The target is a cyclic nucleotide-binding domain-containing protein from Epsilonproteobacteria.

Target sequence: MENPIFEGLNEEEKRSFLSLFTKKEVQKGDVIKQEGDRLKKGFFLENGRLVVKKHSSEGEIEVATISDSSLFFSLTCLVDGGKSLTTVEAQENSTILEISQKEFFAFCQKNPATGVKILKNITLLLAKYLRKSDEKIVQMYKTLEEVL

Starting minibinder sequence: GDDDEEEEEEEEEKEEKLKKLRKKLRALKKKAKAVRRAYRANRRRRRENGDDDDEEDDEIEAALIRELRALIVRILVTIDQMHDLKAPDLASV

Predicted complex (target, then binder):
Amino acid sequence: MENPIFEGLNEEEKRSFLSLFTKKEVQKGDVIKQEGDRLKKGFFLENGRLVVKKHSSEGEIEVATISDSSLFFSLTCLVDGGKSLTTVEAQENSTILEISQKEFFAFCQKNPATGVKILKNITLLLAKYLRKSDEKIVQMYKTLEEVL
Amino acid sequence: GDDDEEEEEEEEEKEEKLKKLRKKLRALKKKAKAVRRAYRANRRRRRENGDDDDEEDDEIEAALIRELRALIVRILVTIDQMHDLKAPDLASV
């Protein structure tokens, strides 16, 4: 399983971290993460296909599909326990790996060398996502200025 | 190998979806500009003809505003979808 959060980890470190995850089978239509929930969990998609939804004045809108079998998602909920900004739902029968915030931070405390690497990698990912979010906001602003 | 061919097919599908979204965004912007022009033309006509007794012109203006609002929502959704294709993990943060 390849993912940026494993950067700099050897195979034993990677296996040790992955051993914390609980495998869950979800069926088409099952909600993994609901917009507005305070979910203290992170997830890998192992197999299947998920849809990401947001609500608007015109109802729920499908904004993305997750089909990358190595994607680690729900990072903000995992790290700070904040409200989920989207709903994630299984688009077909899927297998996910789940870790709680409590288990995640306990692992980092018990394994500080590995934990620092993982936290560094998550920090770099969140920085990347912040820049991408800023780019999207800029495009939205420019587009609205153009048409209004 | 088969894995390499599958990755190429997925990347081509992603690029095709992105191309369709760009075309959709361009069409939505064009429609929004047309609705804005119709709104401005209606406002100019109302000023030239007087405005205090024409309920039909109020309904035309309201309809144009409703249409513009709907187009704005569709534009923003389309931009979301384009960015999420490039960074799908961002959408699930």

All structures and binding effects described here, however plausible, were computed rather than measured.

## Variant 1: positions 72, 77 and 79

With phenylalanine in place of the binder's Ile72, tyrosine in place of Val77 and threonine in place of Ile79, the predicted verdict was much poorer binding. No reliable complex emerged, and the starting design remained the running best. Ile72 had packed against the target's Leu144 and Leu148, Val77 against Ile61, and Ile79 against Gln139, Met140 and Thr143. The rings may have crowded their sites, or threonine may have supplied too little nonpolar surface.

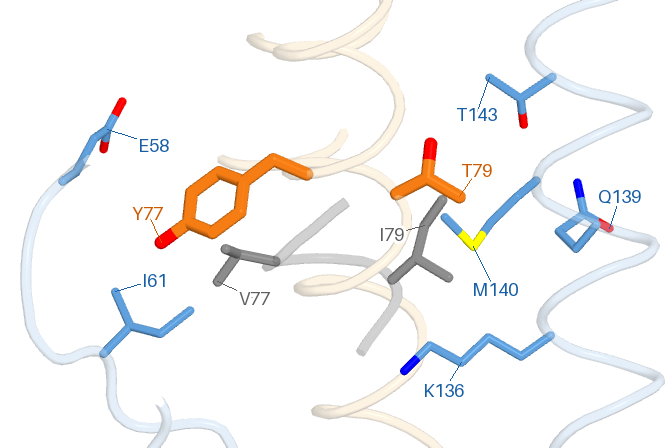
Threonine 79 and tyrosine 77 near the target's Ile61, Gln139, Met140 and Thr143, with old side chains gray, new ones orange and target residues blue. Throughout, dashed lines are the polar contacts of just the one model drawn; the text goes by what most predictions agree on, which may be fewer bonds.

## Variant 2: position 29

Arginine in place of Lys29 was predicted to weaken affinity greatly. The lysine, on the binder's first helix, had lain against the target's Thr143, Glu146 and Val147 and formed a salt bridge with Glu146. Arginine preserved the charge, so its broader tip may have been the difficulty, but the variant could not be placed with confidence.

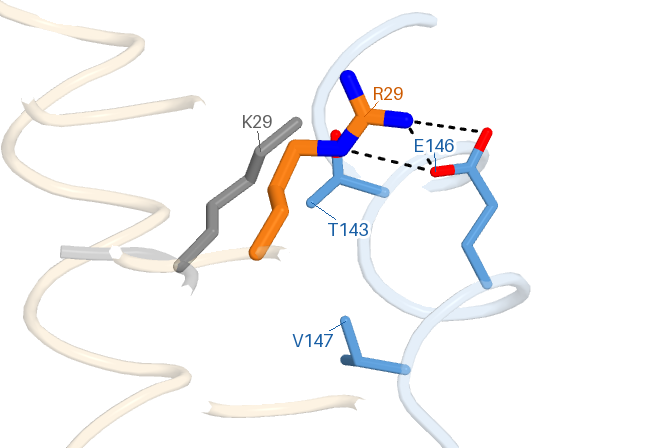
Arginine in place of Lys29, beside the target's Thr143, Glu146 and Val147.

## Variant 3: positions 33, 83 and 92

Histidine in place of Lys33, glutamine in place of His83 and aspartate in place of Ser92 probably lowered affinity sharply, according to the model. The binder's Lys33 had paired with the target's Glu146, and His83 had hydrogen-bonded to Gln139. Ser92 had nestled against the target's Phe73, where a charge might be hard to accommodate. The binding geometry became uncertain, and no individual substitution could be blamed.

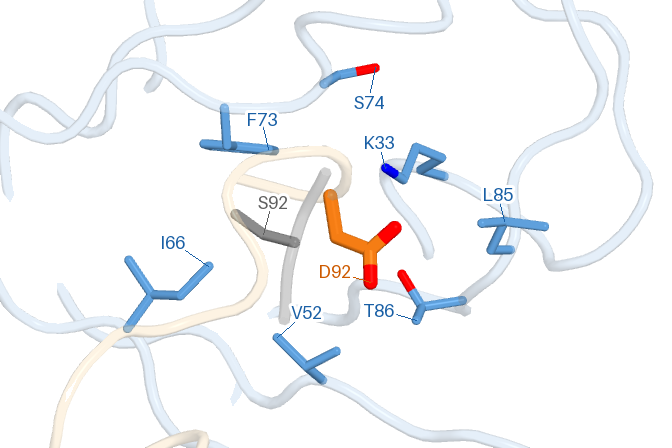
Aspartate in place of Ser92, overlaid on the earlier pose, near the target's Lys33, Phe73 and Ser74.

## Variant 4: position 75

For tyrosine in place of Ile75, the computed verdict was a large loss of binding. The isoleucine, on the second helix, had packed against the target's Val147. A long, rigid ring may not have fitted there, although no dependable pose was available to confirm this.

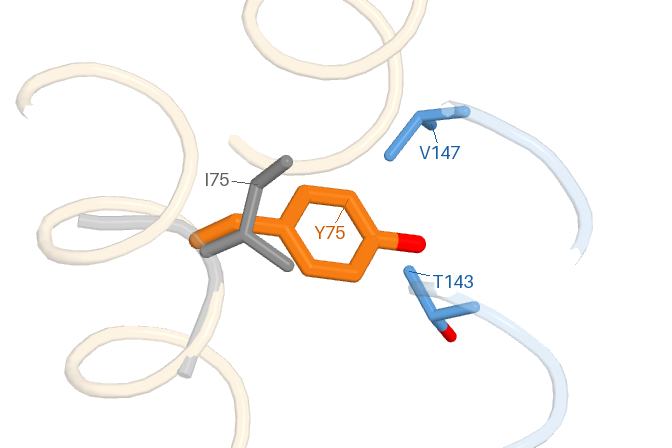
Tyrosine in place of Ile75, overlaid on the earlier pose, with the target's Thr143 and Val147.

## Variant 5: position 77

Isoleucine in place of Val77 improved predicted affinity, and this variant became the running best. Both residues packed against the target's Ile61, while the binder's Asp80 gained packing against Lys136. An extra carbon on a similarly branched side chain may have filled the space better, but the contacts explained little.

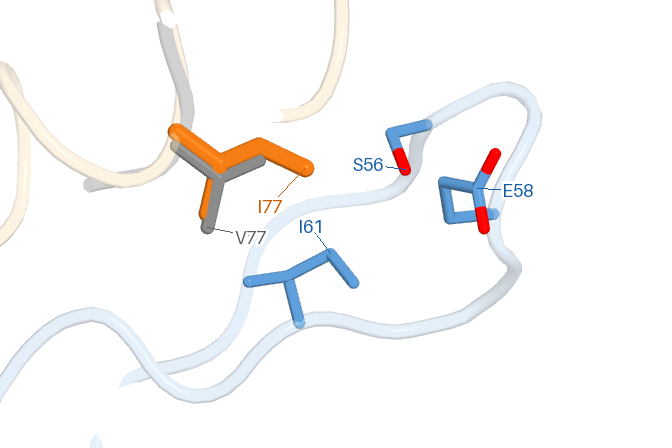
Isoleucine in place of Val77, near the target's Ser56, Glu58 and Ile61.

## Variant 6: position 93

In the model, asparagine in place of Val93 probably boosted affinity, and it joined Ile77 in the running best. The valine, at the binder's C-terminus, had packed against the target's Thr76 and Tyr129 and hydrogen-bonded to Thr76 through its backbone.

Asparagine gave up Tyr129, but its side chain bonded to the backbone of the target's Leu75 and Thr76 and to the Thr76 hydroxyl. Its own backbone bonded to the target's Lys33 and Leu85, and neighboring Ser92 gained a bond to Thr86. An amide both donates and accepts hydrogen bonds, which probably suited this polar site.

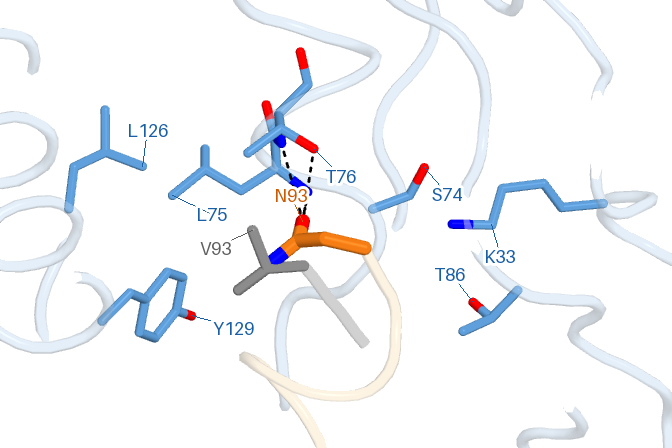
Asparagine in place of Val93, among the target's Lys33, Leu75, Thr76 and Tyr129.

## Variant 7: positions 36, 76 and 91

The predicted verdict on asparagine in place of Arg36, valine in place of Leu76 and leucine in place of Ala91 was far weaker binding. Arg36 had hydrogen-bonded to the backbone of the target's Glu146 and Val147 and packed against Val147 and Leu148. Asparagine bonded to the backbone of Val147 and Leu148 but no longer packed against Val147. Valine kept the target's Met140 but lost Leu144, and Leu91, like alanine, only grazed the target. Shortening the two interface side chains plausibly loosened the fit.

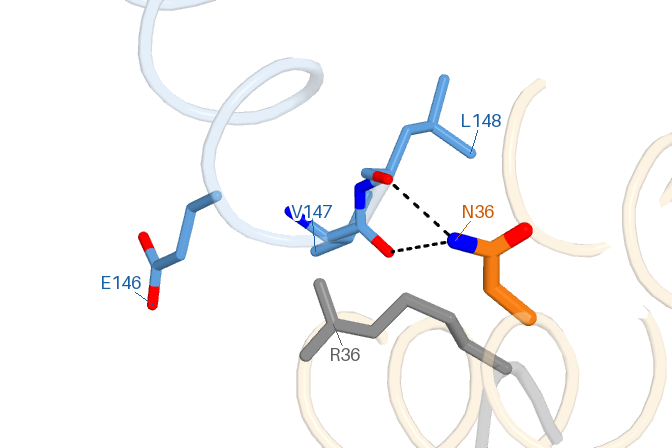
Asparagine in place of Arg36, beside the target's Glu146, Val147 and Leu148.

## Variant 8: position 85

Arginine in place of the binder's Leu85 was expected to weaken affinity severely, and it yielded no convincing complex. The leucine, late in the second helix, had only brushed the target's Val63, so lost contacts did not account for the result.

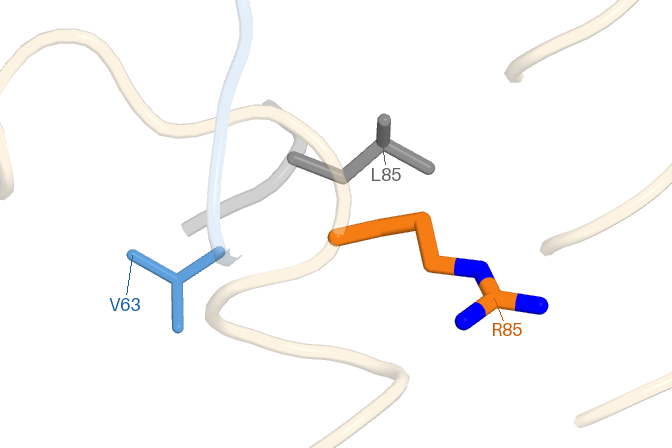
Arginine in place of the binder's Leu85, near the target's Val63.

## Variant 9: positions 32, 68 and 82

According to the model, asparagine in place of Ala32, glutamine in place of Leu68 and asparagine in place of Met82 probably reduced affinity greatly. Ala32 had packed against the target's Val147 and Leu68 against Leu148, while Met82 had scarcely reached Gln139. Polar amides may have covered the hydrophobic residues poorly, but the pose was too uncertain to tell.

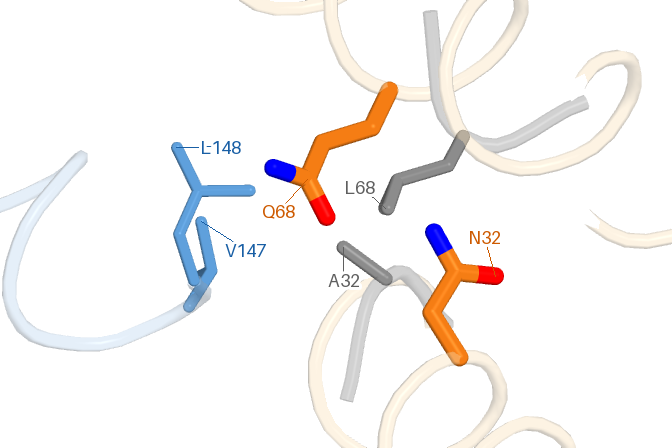
Glutamine 68 and asparagine 32, overlaid on the earlier pose, with the target's Val147 and Leu148.

## Variant 10: positions 10, 80 and 89

With tryptophan in place of Glu10, leucine in place of Asp80 and tryptophan in place of Asp89, computed binding worsened considerably. Glu10 had formed a salt bridge with the target's Arg49, Asp80 had paired with Lys54 and Lys136, and Asp89 had hydrogen-bonded to Tyr129. The replacements offered only packing: Trp10 against Arg49 and Thr65, Leu80 against Val63 and Lys136, and Trp89 against Leu71, Tyr129 and Lys132. This apparently did not compensate for removing the three carboxylates, though their separate contributions were unresolved.

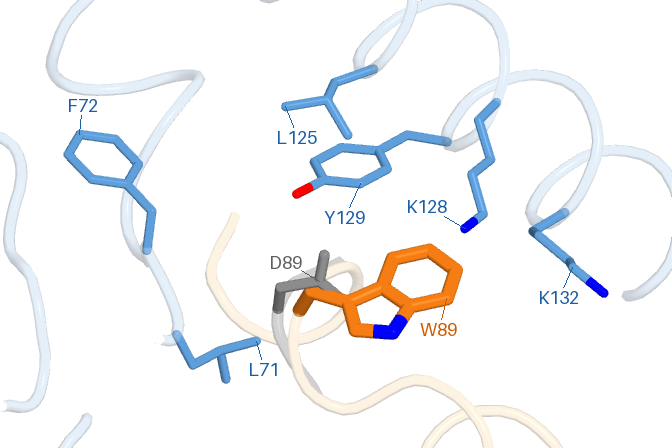
Tryptophan in place of Asp89, near the target's Leu71, Tyr129 and Lys132.

## Variant 11: positions 33, 79 and 88

Leucine in place of Lys33, threonine in place of Ile79 and lysine in place of Pro88 were predicted to weaken affinity markedly, leaving no trustworthy pose. Leucine could not pair with the target's Glu146, threonine offered less surface to Met140, and lysine brought charge where proline had lightly touched Val52, Ile66 and Leu71. Threonine 79 had also appeared in variant 1, which made it suspect without isolating its effect.

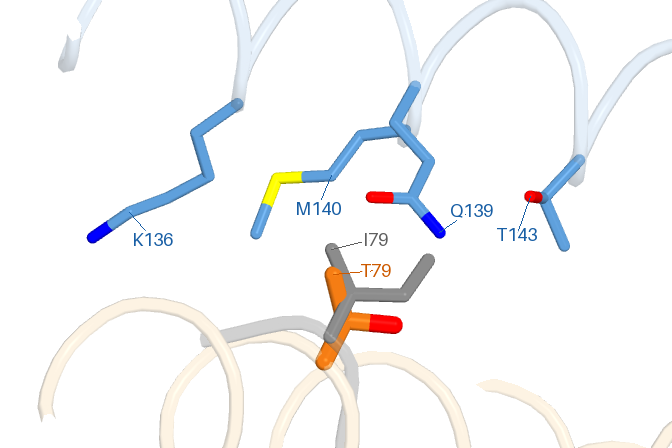
Threonine in place of Ile79, overlaid on the earlier pose, near the target's Gln139, Met140 and Thr143.

## Variant 12: position 36

Alanine in place of Arg36 probably lowered affinity, by the model's estimate. The arginine's hydrogen bonds to the target backbone disappeared, and the methyl group hardly reached Val147 or Leu148. The binder's Ile75 also lost Val147, and Arg74 lost its salt bridge with Glu58. Either arginine's bonds or its bulk could have mattered.

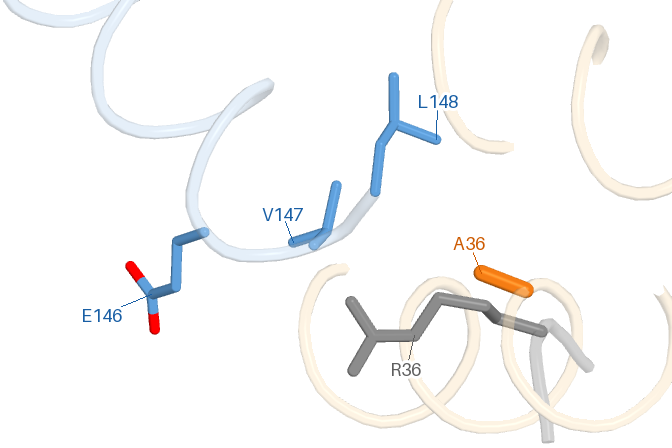
Alanine in place of Arg36, with the target's Glu146, Val147 and Leu148.

## Variant 13: position 32

For tryptophan in place of Ala32, the predicted verdict was much weaker binding. The ring kept alanine's contact with the target's Val147 and added Leu148. However, the binder's Lys29 lost packing against Thr143, Lys33 lost packing against Glu146, and Arg36 lost its bond to the Glu146 backbone. The large side chain seemed to have wedged its neighbors away.

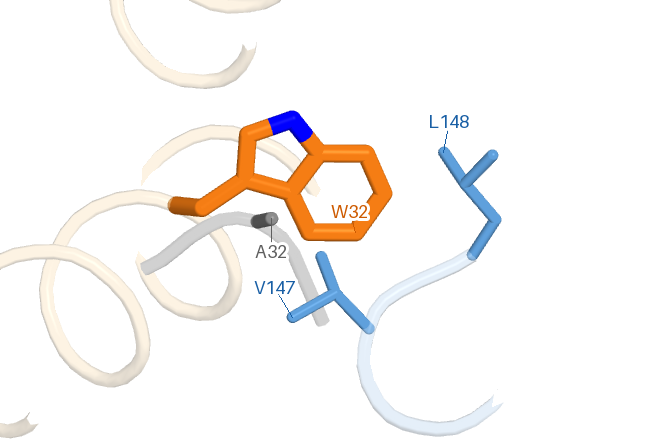
Tryptophan in place of Ala32, beside the target's Val147 and Leu148.

## Variant 14: position 36

Phenylalanine in place of Arg36 left predicted affinity about as it was, and the running best kept arginine. The ring lost the hydrogen bonds to the target backbone and the packing against Val147, but still rested on Leu148. Compared with alanine, this suggested that a large side chain covering the end of the target mattered more than positive charge.

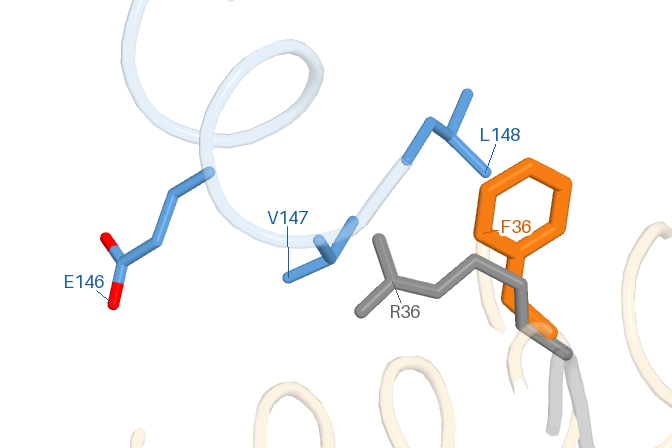
Phenylalanine in place of Arg36, with the target's Glu146, Val147 and Leu148.

## Variant 15: position 83

In the model, tryptophan in place of His83 probably did little to affinity, and it was not carried forward. Both residues packed against the target's Glu135 and Lys136 and hydrogen-bonded to Gln139. Each has an aromatic ring bearing an NH group, which may explain why they were interchangeable.

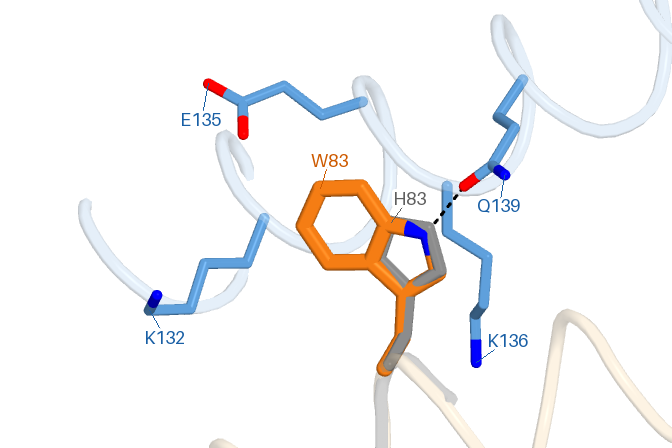
Tryptophan in place of His83, near the target's Glu135, Lys136 and Gln139.

## Variant 16: positions 68, 84 and 90

With histidine in place of Leu68, leucine in place of Asp84 and tyrosine in place of Leu90, computed binding improved, and all three entered the running best. Histidine kept the packing against the target's Leu148 and added a hydrogen bond to the Val147 backbone. Tyrosine, on the third helix, kept Tyr129 and Lys132 and also packed against and hydrogen-bonded to Ser133.

Leu84 gave up salt bridges with the target's Lys54 and Lys136 but stayed against Val63, a natural partner for a nonpolar side chain. Asp80 still paired with both lysines, perhaps making Asp84 dispensable. The gain could not be assigned to any one substitution.

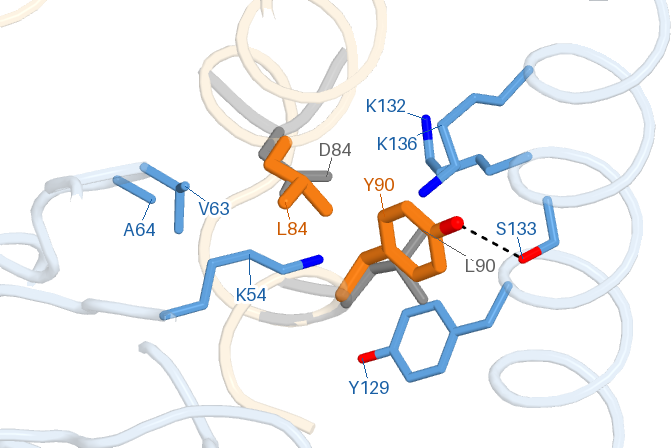
Tyrosine 90 and leucine 84, near the target's Lys54, Val63, Tyr129, Lys132 and Ser133.

## Variant 17: position 33

Arginine in place of the binder's Lys33 left expected affinity essentially unchanged, and lysine was retained. Arginine still packed against the target's Val147 but lost both the packing and the salt bridge with Glu146. That bridge was apparently not essential, perhaps because Lys29 also paired with the glutamate.

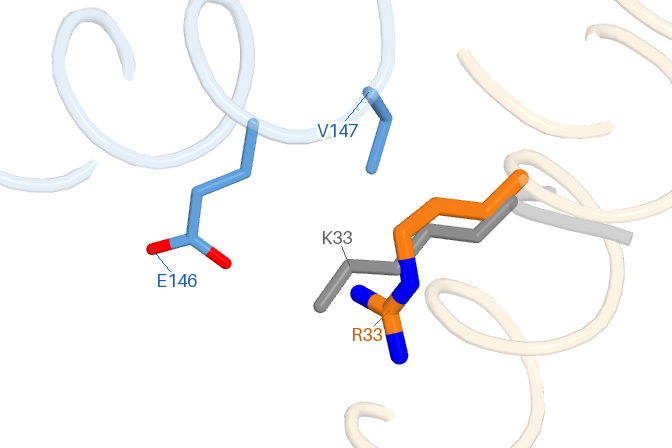
Arginine in place of the binder's Lys33, beside the target's Glu146 and Val147.

## Variant 18: position 76

Alanine in place of Leu76 probably lowered affinity, according to the model, and was not kept. Leucine had packed against the target's Met140 and Leu144, whereas alanine only skimmed Met140. The binder's Tyr90 also lost its bond to Ser133. As with valine in variant 7, the shorter side chain presumably left this hydrophobic patch underfilled.

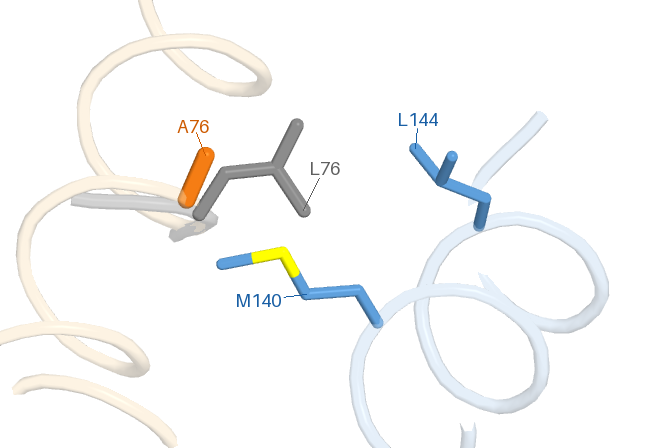
Alanine in place of Leu76, with the target's Met140 and Leu144.

## What the predictions favor

The best design overall was variant 16, which carried His68, Ile77, Leu84, Tyr90 and Asn93. It had a confidently modelled interface and was predicted to bind far better than the starting design.

Final sequence: GDDDEEEEEEEEEKEEKLKKLRKKLRALKKKAKAVRRAYRANRRRRRENGDDDDEEDDEIEAALIREHRALIVRILITIDQMHLLKAPDYASN

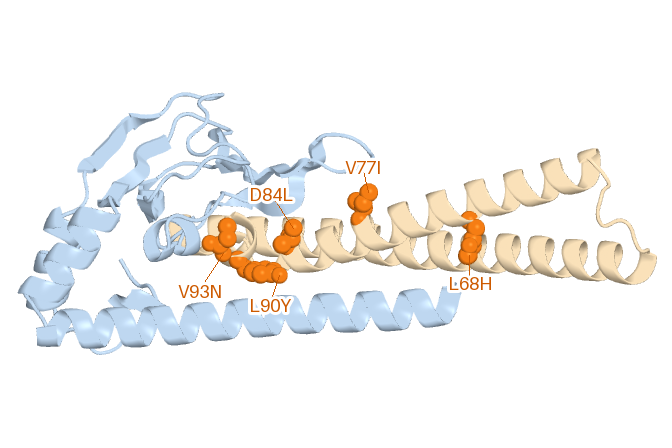
The final complex, with the target pale blue, the binder pale orange and side chains that differ from the start as orange spheres.

The predictions favored close nonpolar packing along the target's C-terminal stretch, from Met140 to Leu148, supplied by the binder's Ile72, Ile75, Leu76 and Ile79. Around this core, they favored a small residue at position 32, lysine at 29, lysine or arginine at 33, and a large side chain at 36. Isoleucine was preferred to valine at 77.

Elsewhere, the favored designs matched the target's polar groups. The binder's Glu10 and Asp80 faced positive charges, Asp89 bonded to Tyr129, a ring with an NH group at 83 met Gln139, and Asn93 bonded to the backbone around Thr76. His68 and Tyr90, which combined packing with hydrogen bonding, were favored as a set with Leu84.

The predictions argued against large rings at binder positions 32 and 75, alanine at 36 or 76, arginine at 29 or 85, and replacing the acids at 10, 80 and 89 together with hydrophobic residues.